# Binder edits against Fusarium arginosuccinase

The target is arginosuccinase from Fusarium; the sequence shown may be one domain of it.

Target sequence: MAETTDSCCTDETSNGEHPHASLIDARIQTRASPLLVTHVNKVELDDELVSIDQYVLTDLAHAVMLTRTGIFDATTREVGTLGLQIENYLENQLGPSGRDIQRARSRSDQKATNWRLINRASLTEVIQALVALGPQMLATAERYAGALMPGYTHLQHSQPTTIDHYFNAHYWAVSRNMSRLLEAYDRLNLSPLGGAAYSGTSWPIDRTATAYYLGFDRPVYNARDAGFAALDMGAELAGVLAATPSGISRLASDLNYWSSSEVGLVRIHSSLRGTSSMMPQKRNPMVLERIRGLAGSAVGWSASQFGAMHTATSTDVDQSYIHNLLPGQCFETAGAISLLREVIATVEFDLPAMQKSSGQH

Starting binder sequence: MDINREEKDMLLGIARMLKELGVGDDEEAEEIIEDIENADDEDIEEFKERLKELAEDILEEIEDDEDAEIEKFILKHLLHLLS

Predicted starting complex, target first:
């Protein structure tokens, strides 16, 4: 049984004098369709459970603020509530005070806050992977310093280049992507909690306190800006994120071409090739194909977020669906970066073949 | 650059909550907050352990206070998050 103000359930308010009043009974007069439960409610719950620590942390920070400001001590019934399943847990532990915690907080700024906490963690996984990739690119460049390779020009005698110059160019692209992600982190690390209007309450909450309790740098200054209505963050994050798989796909594509049997300029370590045992020396470099596949997906990430940005209010399930794609995209991006790091750590260049291909002897 | 920034931001937030929950003594919480803010080295596990000890000390201080049920609940969950 579910509910706070969920759109999947009938919205009937209960009053405290109803003979059999239960928060859940009064709000659920019509049973939800099994298809709605399976394909909407359960999917959303499963997504929330992956991030339950962030949901709990937001509620703890709010509760600490209420104890510091004396709102709890003013009455036993003057605090807000949590999400339905967290609310039931808190009520079992704290009695009616656990349910009342949520009444001074809107659901839209709670969702916005949890989204920032979740993506703060997810973005950090990508940053950590890039921090490991950069030094590996420099180490591989140093291992092959001065080694000739073909230049990439069309139709004319091209000047040769070196393997280290090639990897140094990719290093600078990684460096720019890391800088963009760090700047996005700074904008993400501002608290929207408590920014929505106090619907039906005038409690003097302290937005600065809850921001600091959650490790944000400060609250979002404008209260109207603080909610999910400021959706440009999702579009920025998706665009900044997408630059990485798109960029490393160029390196993956070059390595894939160079490792082909007919080209034969590099050898990909056997542990990173396909799993077929029929002819091991002919196994495909599945890791490189995986990286390229992710880059194909990344083309649409920012566009989808702009799609969510131009729609109506932040209470819509369709907006949440799109916003919730980012953590998975971060996870896959961090994985692709880590796979590429292992590829270039173990790749072998055939230097005589490279020199011959460059037109040098 | 700080590869543990998100975890440090989270631990900083927990330290600030523990400072507010402490009974009349926030000196240890303030020291931990300053150390996290000024850390050159990334010793996340040391900060976690110091915060666990602080949370346990506060919980022990309020254990017999029957009016502190909410504070005890908060402290127990903060300890869980720190494990």
């Amino acid at each position: 049984m579910a509910e706070t103000t969920d759109s999947c359930c009938t919205d009937e308010t209960s009053n405290g004098e109803h003979p059999h009043a239960s928060l859940i009974d009064a709000r659920i007069q019509t049973r939800a369709s099994p298809l709605l439960v399976t394909h909407v409610n359960k999917v959303e719950l499963d997504d929330e459970l992956v991030s339950i620590d962030q949901y709990v942390l937001t509620d703890l920070a709010h509760a600490v603020m209420l104890t510091r400001t004396g709102i709890f001590d003013a009455t036993t019934r003057e605090v807000g509530t949590l999400g339905l399943q967290i609310e039931n847990y808190l009520e079992n532990q704290l009695g009616p005070s656990g349910r009342d915690i949520q009444r001074a907080r809107s659901r839209s700024d709670q969702k916005a806050t949890n989204w920032r906490l979740i993506n703060r963690a997810s973005l950090t996984e990508v940053i950590q992977a890039l921090v490991a990739l950069g030094p590996q690119m420099l180490a591989t460049a140093e291992r092959y310093a001065g080694a000739l390779m073909p230049g990439y020009t069309h139709l004319q005698h091209s000047q040769p280049t070196t393997i280290d110059h090639y990897f140094n160019a990719h290093y600078w692209a990684v460096s720019r992507n890391m800088s963009r992600l760090l700047e996005a982190y700074d904008r993400l690390n501002l608290s929207p909690l408590g920014g929505a209007a106090y619907s039906g309450t005038s409690w003097p909450i302290d937005r600065t306190a809850t921001a600091y309790y959650l490790g944000f740098d400060r609250p979002v200054y404008n209260a109207r800006d603080a909610g999910f209505a400021a959706l440009d963050m999702g579009a920025e994050l998706a665009g900044v994120l997408a630059a990485t798989p798109s960029g490393i796909s160029r390196l993956a594509s070059d390595l894939n071409y160079w490792s082909s049997s007919e080209v034969g300029l590099v050898r990909i370590h056997s542990s990173l090739r396909g799993t077929s045992s029929m002819m091991p020396q002919k196994r495909n470099p599945m890791v490189l194909e995986r990286i390229r596949g992710l880059a194909g997906s990344a083309v649409g990430w920012s566009a989808s977020q702009f799609g969510a940005m131009h729609t109506a209010t932040s209470t819509d399930v369709d907006q949440s669906y799109i916003h919730n794609l980012l953590p998975g995209q971060c996870f896959e991006t961090a994985g692709a970066i880590s796979l590429l790091r292992e590829v270039i750590a173990t790749v072998e260049f055939d230097l005589p073949a490279m020199q011959k291909s460059s037109g040098q002897h | 650059m700080d590869i543990n920034r998100e975890e440090k931001d989270m631990l900083l937030g927990i330290a600030r909550m523990l400072k507010e929950l402490g009974v009349g003594d926030d000196e240890e919480a303030e020291e931990i907050i300053e150390d996290i803010e000024n850390a050159d080295d990334e010793d996340i596990e040391e900060f976690k352990e110091r915060l666990k000890e602080l949370a346990e000390d506060i919980l022990e201080e309020i254990e017999d206070d029957e009016d502190a049920e909410i504070e005890k609940f908060i402290l127990k969950h903060l300890l869980h998050l720190l494990s």

Everything said here about structure and binding is a structural model's prediction: likely, but not verified by experiment.

## R5M + E69I

The first mutant was built on the starting design, which served as the first incumbent, the best design so far. R5, on the binder's first helix, packed against the target's Y185 and formed salt bridges with the target's D186 and D217. E69, on the fourth helix, only grazed the target's L94. The R5M + E69I mutation was predicted to compromise affinity for the target, and the incumbent stayed. M5 still lay against Y185 and also reached L182, while I69 had no lasting contact. The likely reason is charge: methionine has none, so it could not replace arginine's salt bridges with the two aspartates.

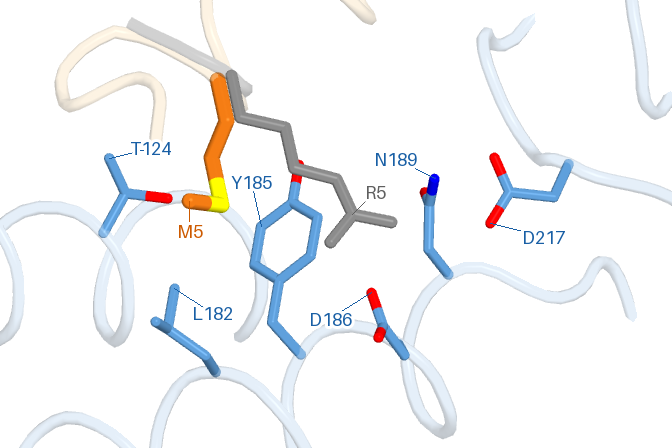
Close-up of R5M, with the old side chain in gray, the new one in orange and target residues T124, L182, Y185, D186, N189 and D217 in blue. These views use one predicted model apiece and draw its polar contacts as dashes; the text counts only contacts that most of the models share.

## E6A + I70V

E6, one position along the first helix, packed on the target's R120, A121, T124 and Y185, with a salt bridge to R120. I70, on the fourth helix, packed on the target's T67 and L94. With E6A + I70V, the binder was expected to bind more tightly, and this mutant became the incumbent. A6 kept its packing on R120 and T124, and its backbone now hydrogen-bonded to T124 and Y185. V70 sat against F72 instead. A small side chain may simply suit position 6, even at the cost of a salt bridge, but the two edits were not separated.

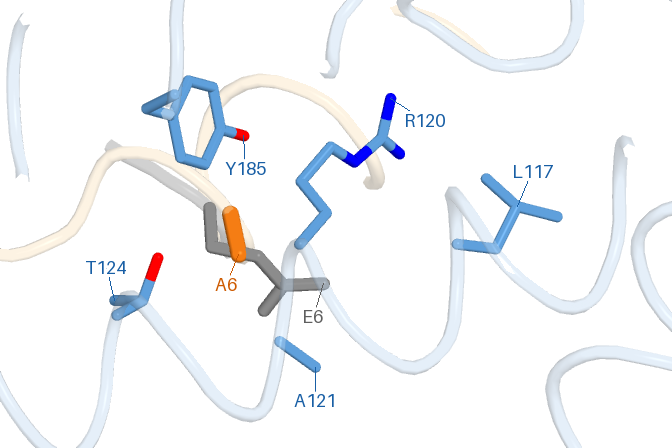
Close-up of E6A with target residues L117, R120, A121, T124 and Y185.

## A6L + I14F + E20L + F73L

Three of these edits fell where the incumbent made firm contact: A6 on R120 and T124, with its backbone bonds to T124 and Y185; E20 on V64, R68 and Y213; and F73 on L90 and L94. I14 made only slight contact with L57 and Y213. Outcome for A6L + I14F + E20L + F73L: binder likely far looser than the incumbent, which was kept. The model could not place this mutant reliably, so there were no new contacts to read. One plausible contributor is E20L, since leucine cannot offer a negative charge to the target's positive R68.

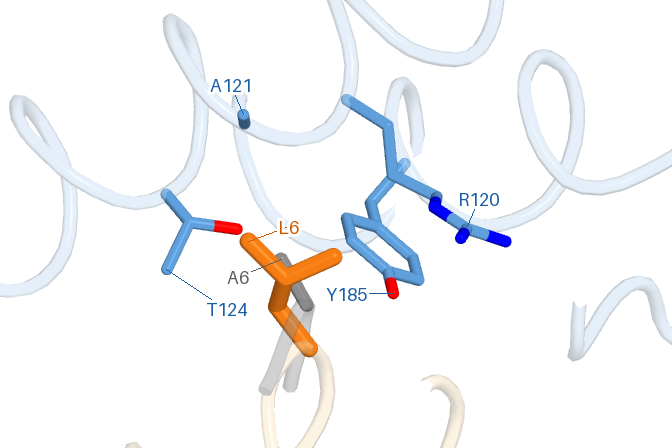
Close-up of A6L with target residues R120, A121, T124 and Y185.

## D2E + D9Y

D2, in the binder's leading loop, had no lasting contact with the target. D9, on the first helix, hydrogen-bonded to the target's Y185 and N189 and packed on G215. Swap in D2E + D9Y and the binder ended up, by prediction, a much weaker one; the incumbent stayed. Again no dependable pose emerged. D9Y is the likelier cause, because it put a bulky, uncharged ring in place of a small acid at a contact point, whereas D2E kept the charge at a position away from the target.

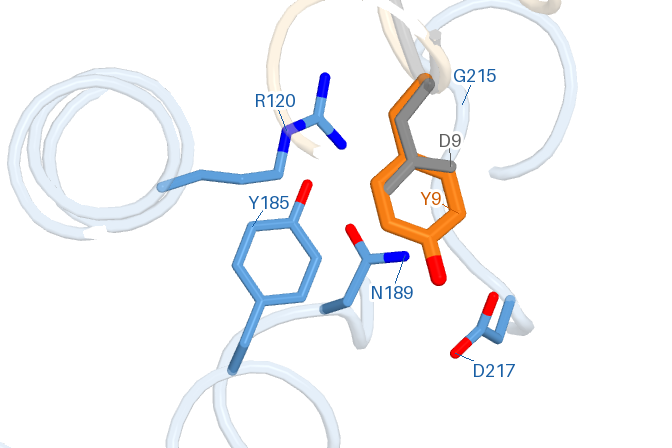
Close-up of D9Y, the variant laid onto the earlier design's pose, with target residues R120, Y185, N189, G215 and D217.

## E7I + V70A

E7, on the first helix, had no lasting target contact, and V70 packed on the target's F72. Here's my read on E7I + V70A: probably no real difference in affinity, so the incumbent was retained. A70 still rested on F72, and I7 touched nothing steadily. The unchanged contacts fit the flat result, and suggest that position 70 needs only a small nonpolar side chain.

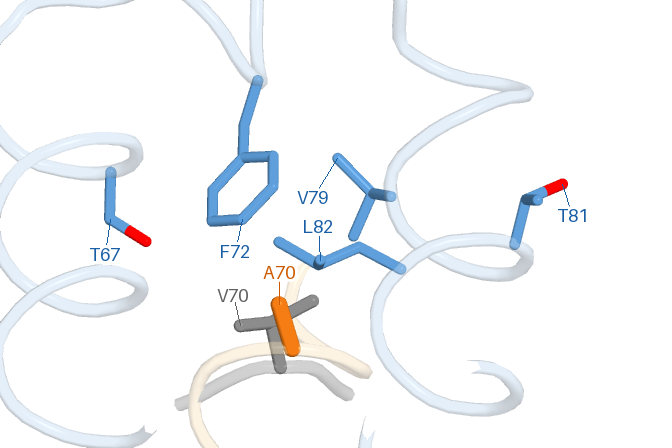
Close-up of V70A with target residues T67, F72, V79, T81 and L82.

## I3V + D9E + F73Y + I74D

This mutant changed four contact positions. I3, in the leading loop, packed on V131 while its backbone hydrogen-bonded to Q128. D9 held Y185 and N189 and packed on G215. On the fourth helix, F73 packed on L90 and L94, and I74 on L60, A63 and V64. Next to the incumbent, the I3V + D9E + F73Y + I74D variant was predicted to bind the target far worse, and it was dropped.

V3 kept both of I3's interactions. E9 kept D9's and added packing on Y185 and a salt bridge to R120, though it also sat near the like-charged D217. Y73 lost its steady contacts, D74 kept only L60, and the unedited V70 came away from F72. The clearest suspect is I74D, which set a charged side chain against a nonpolar patch.

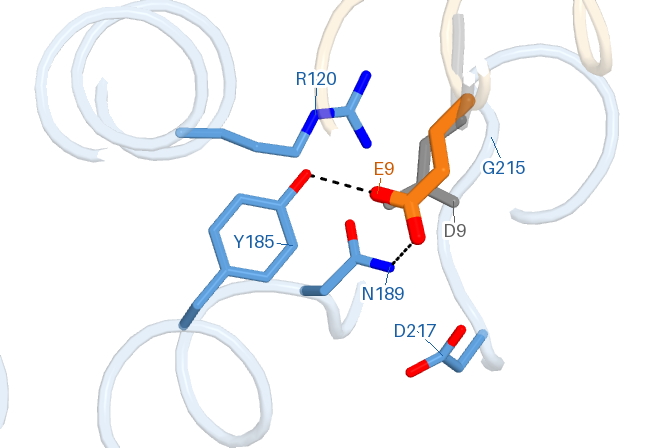
Close-up of D9E with target residues R120, Y185, N189, G215 and D217.

## A6V + M17Y + L21A + L78K

A6 made the contacts already described. M17, on the first helix, packed on the target's L60, A61, V64 and Y213, and L21, further along, on V64. L78, on the fourth helix, packed on L60. The A6V + M17Y + L21A + L78K mutation was predicted to compromise affinity for the target severely, leaving the incumbent in place. The model gave no trustworthy pose. L78K may have contributed, since lysine brings a positive charge to a spot where leucine met leucine.

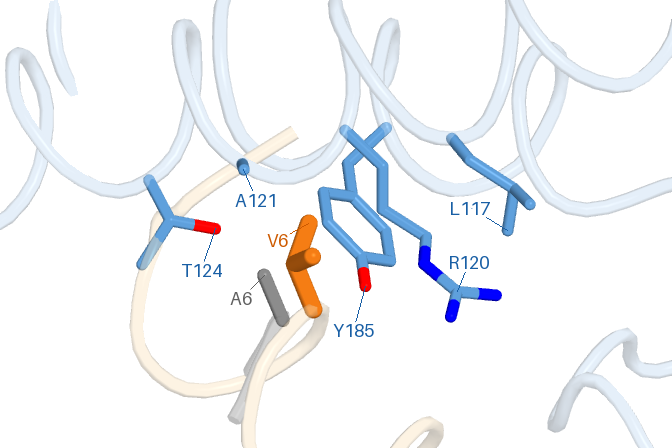
Close-up of A6V, the variant laid onto the earlier design's pose, with target residues L117, R120, A121, T124 and Y185.

## I3L + R5L + A6E + R16H

I3, R5 and A6 all lay at the contact surface, R5 with its salt bridges to D186 and D217 and a backbone hydrogen bond to Y185. R16, on the first helix, packed on Y212, and its side chain hydrogen-bonded to that residue's backbone. With I3L + R5L + A6E + R16H, the binder was expected to bind much less tightly, and the incumbent held.

L3 kept V131 but lost the bond to Q128. L5 kept Y185 but neither salt bridge. E6 regained the salt bridge to R120, and H16 packed on Y212 and Y213 without the hydrogen bond. Elsewhere, E20 gained a hydrogen bond to Y213, while V70 lost F72 and L81 lost L57. As with R5M, an uncharged side chain at position 5 could not pair with the aspartates, which probably accounts for part of the drop.

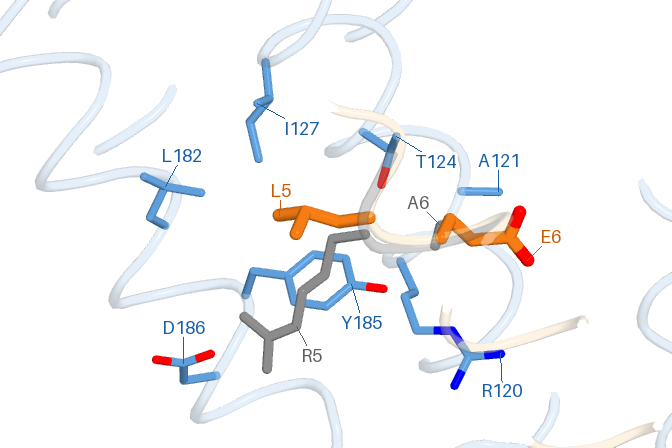
Close-up of A6E and R5L with target residues R120, A121, T124, I127, L182, Y185 and D186.

## R5F + D9W + G13Y + H77I

R5 and D9 made their usual polar contacts. G13, on the first helix, just brushed Y212, Y213, L214 and G215, and H77, on the fourth, packed on L60. Outcome for R5F + D9W + G13Y + H77I: binder likely far looser than the incumbent, which was kept. No reliable pose came out. Size is a reasonable suspect, since G13Y put a large ring where glycine, with no side chain to speak of, had lain beside the target.

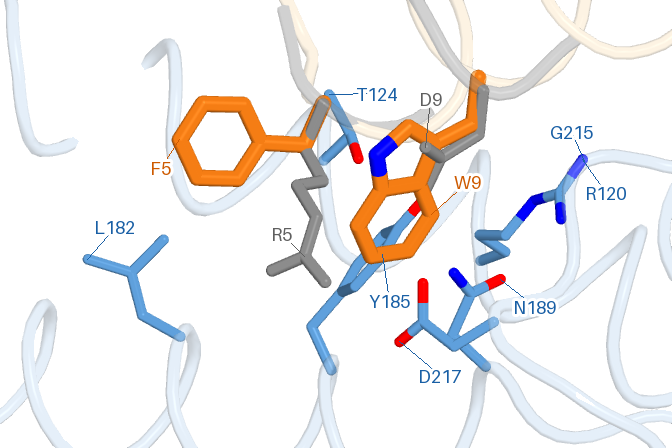
Close-up of D9W and R5F, the variant laid onto the earlier design's pose, with target residues R120, T124, L182, Y185, N189, G215 and D217.

## H77N + L79K

H77 packed on the target's L60, and L79, two positions on, had no lasting target contact. Swap in H77N + L79K and the binder ended up, by prediction, a stronger one; this mutant became the new incumbent. N77 still packed on L60, and K79 touched the target no more than L79 had. The contacts therefore do not explain the gain.

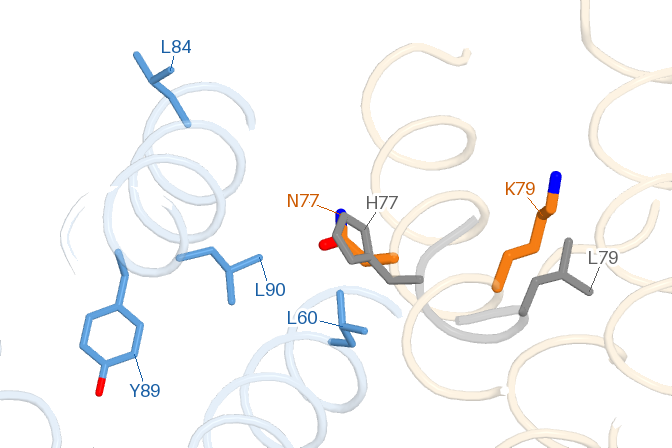
Close-up of H77N and L79K with target residues L60, L84, Y89 and L90.

## I3S + D9E

I3 packed on V131 with its backbone bonded to Q128, and D9 held Y185 and N189 beside G215. Here's my read on I3S + D9E: probably a large loss in affinity, so the incumbent stayed. S3 kept the backbone bond and packed on Q128 and V131. E9 again kept D9's contacts, packed on Y185, bridged to R120 and sat near D217. Since little was visibly lost, the contacts explain the drop poorly; repulsion between E9 and D217 is one possibility.

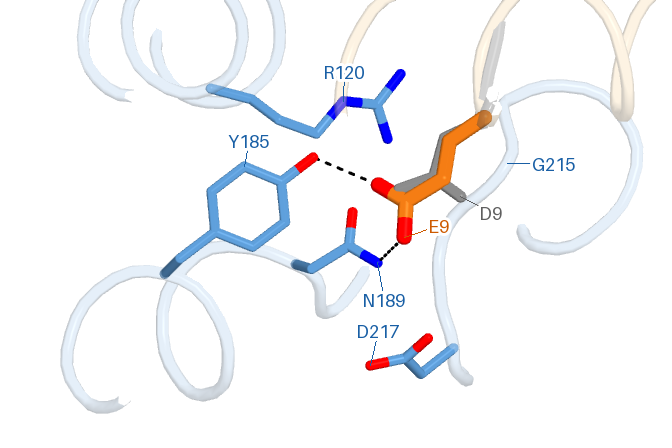
Close-up of D9E with target residues R120, Y185, N189, G215 and D217.

## A6K + D9M

In the incumbent, A6 packed on R120, A121 and T124, with its backbone bonded to Y185, and D9 made its hydrogen bonds to Y185 and N189. Next to the incumbent, the A6K + D9M variant was predicted to bind the target far worse, and it was set aside.

K6 kept only A121, and M9 only G215. The whole pose shifted: R16 gained Y213 and M17 gained L60, but I3 lost V131, N4 lost its hydrogen bond to Q128, and R5 lost its packing on Y185. A likely factor is that K6 and the target's R120 are both positive and would repel each other.

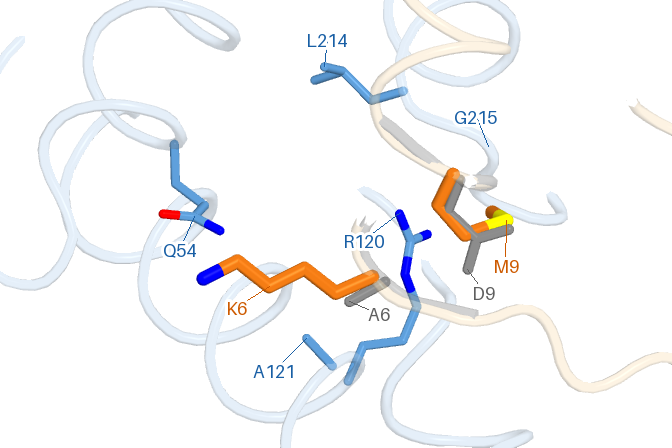
Close-up of A6K and D9M, the old binder laid onto the new pose, with target residues Q54, R120, A121, L214 and G215.

## D2H + M10Q + G22S + K76R

D2, G22 (in the loop after the first helix) and K76 (on the fourth helix) had no lasting target contact. M10, on the first helix, lightly touched L57 and R120. The D2H + M10Q + G22S + K76R mutation was predicted to boost affinity for the target, and this mutant replaced the incumbent. Q10 now packed on L57, while the unedited L21 lost V64. H2, S22 and R76 still made no steady contact. One modest gain and one loss do not account for the result, and no single edit can be credited.

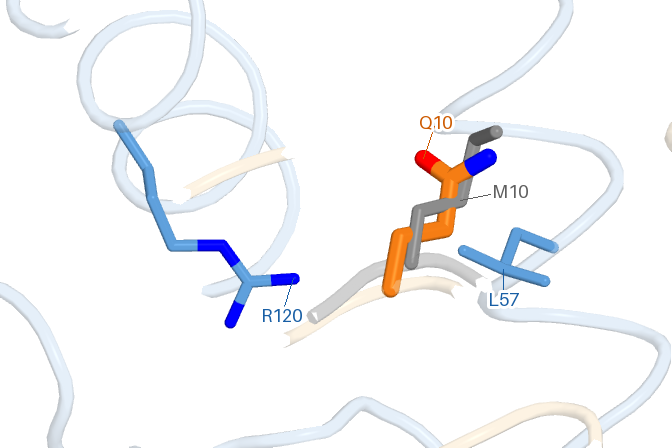
Close-up of M10Q with target residues L57 and R120.

## The best design

The D2H + M10Q + G22S + K76R mutant finished as the best design, predicted to bind far better than the start. It also carries E6A, I70V, H77N and L79K.

Final binder sequence: MHINRAEKDQLLGIARMLKELSVGDDEEAEEIIEDIENADDEDIEEFKERLKELAEDILEEIEDDEDAEVEKFILRNLKHLLS

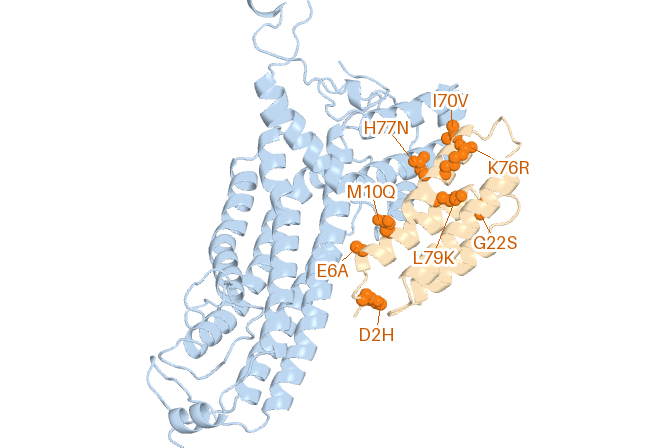
The whole final complex, with the target in pale blue, the binder in pale orange and the side chains that differ from the start as orange spheres.

## What this target wants from a binder

The predictions favor a first helix that meets the target with specific polar groups. Position 5 wants arginine, facing D186 and Y185: methionine, leucine and phenylalanine all came with losses. Position 9 wants aspartate, bonded to Y185 and N189; tyrosine, tryptophan, methionine and even glutamate came with large ones. Position 6 seems to want alanine, since leucine, valine, glutamate and lysine all appeared in much weaker mutants. R16, bonded to the backbone of Y212, and E20, paired with R68, also look worth keeping.

Between these lies a greasy surface around L57, L60, A63 and V64, met by I14, M17, I74 and L78. Nonpolar side chains suit it, and charge there, as in I74D and L78K, is best avoided. Position 70 seems to need only a small nonpolar residue against F72, and position 77 accepts asparagine against L60. In the leading loop, I3 is best left alone.

Nearly all of these lessons come from edits made together, so each is a leaning rather than a proof. Two of the three predicted gains included edits at positions that never touch the target, a reminder that contacts alone do not tell the whole story.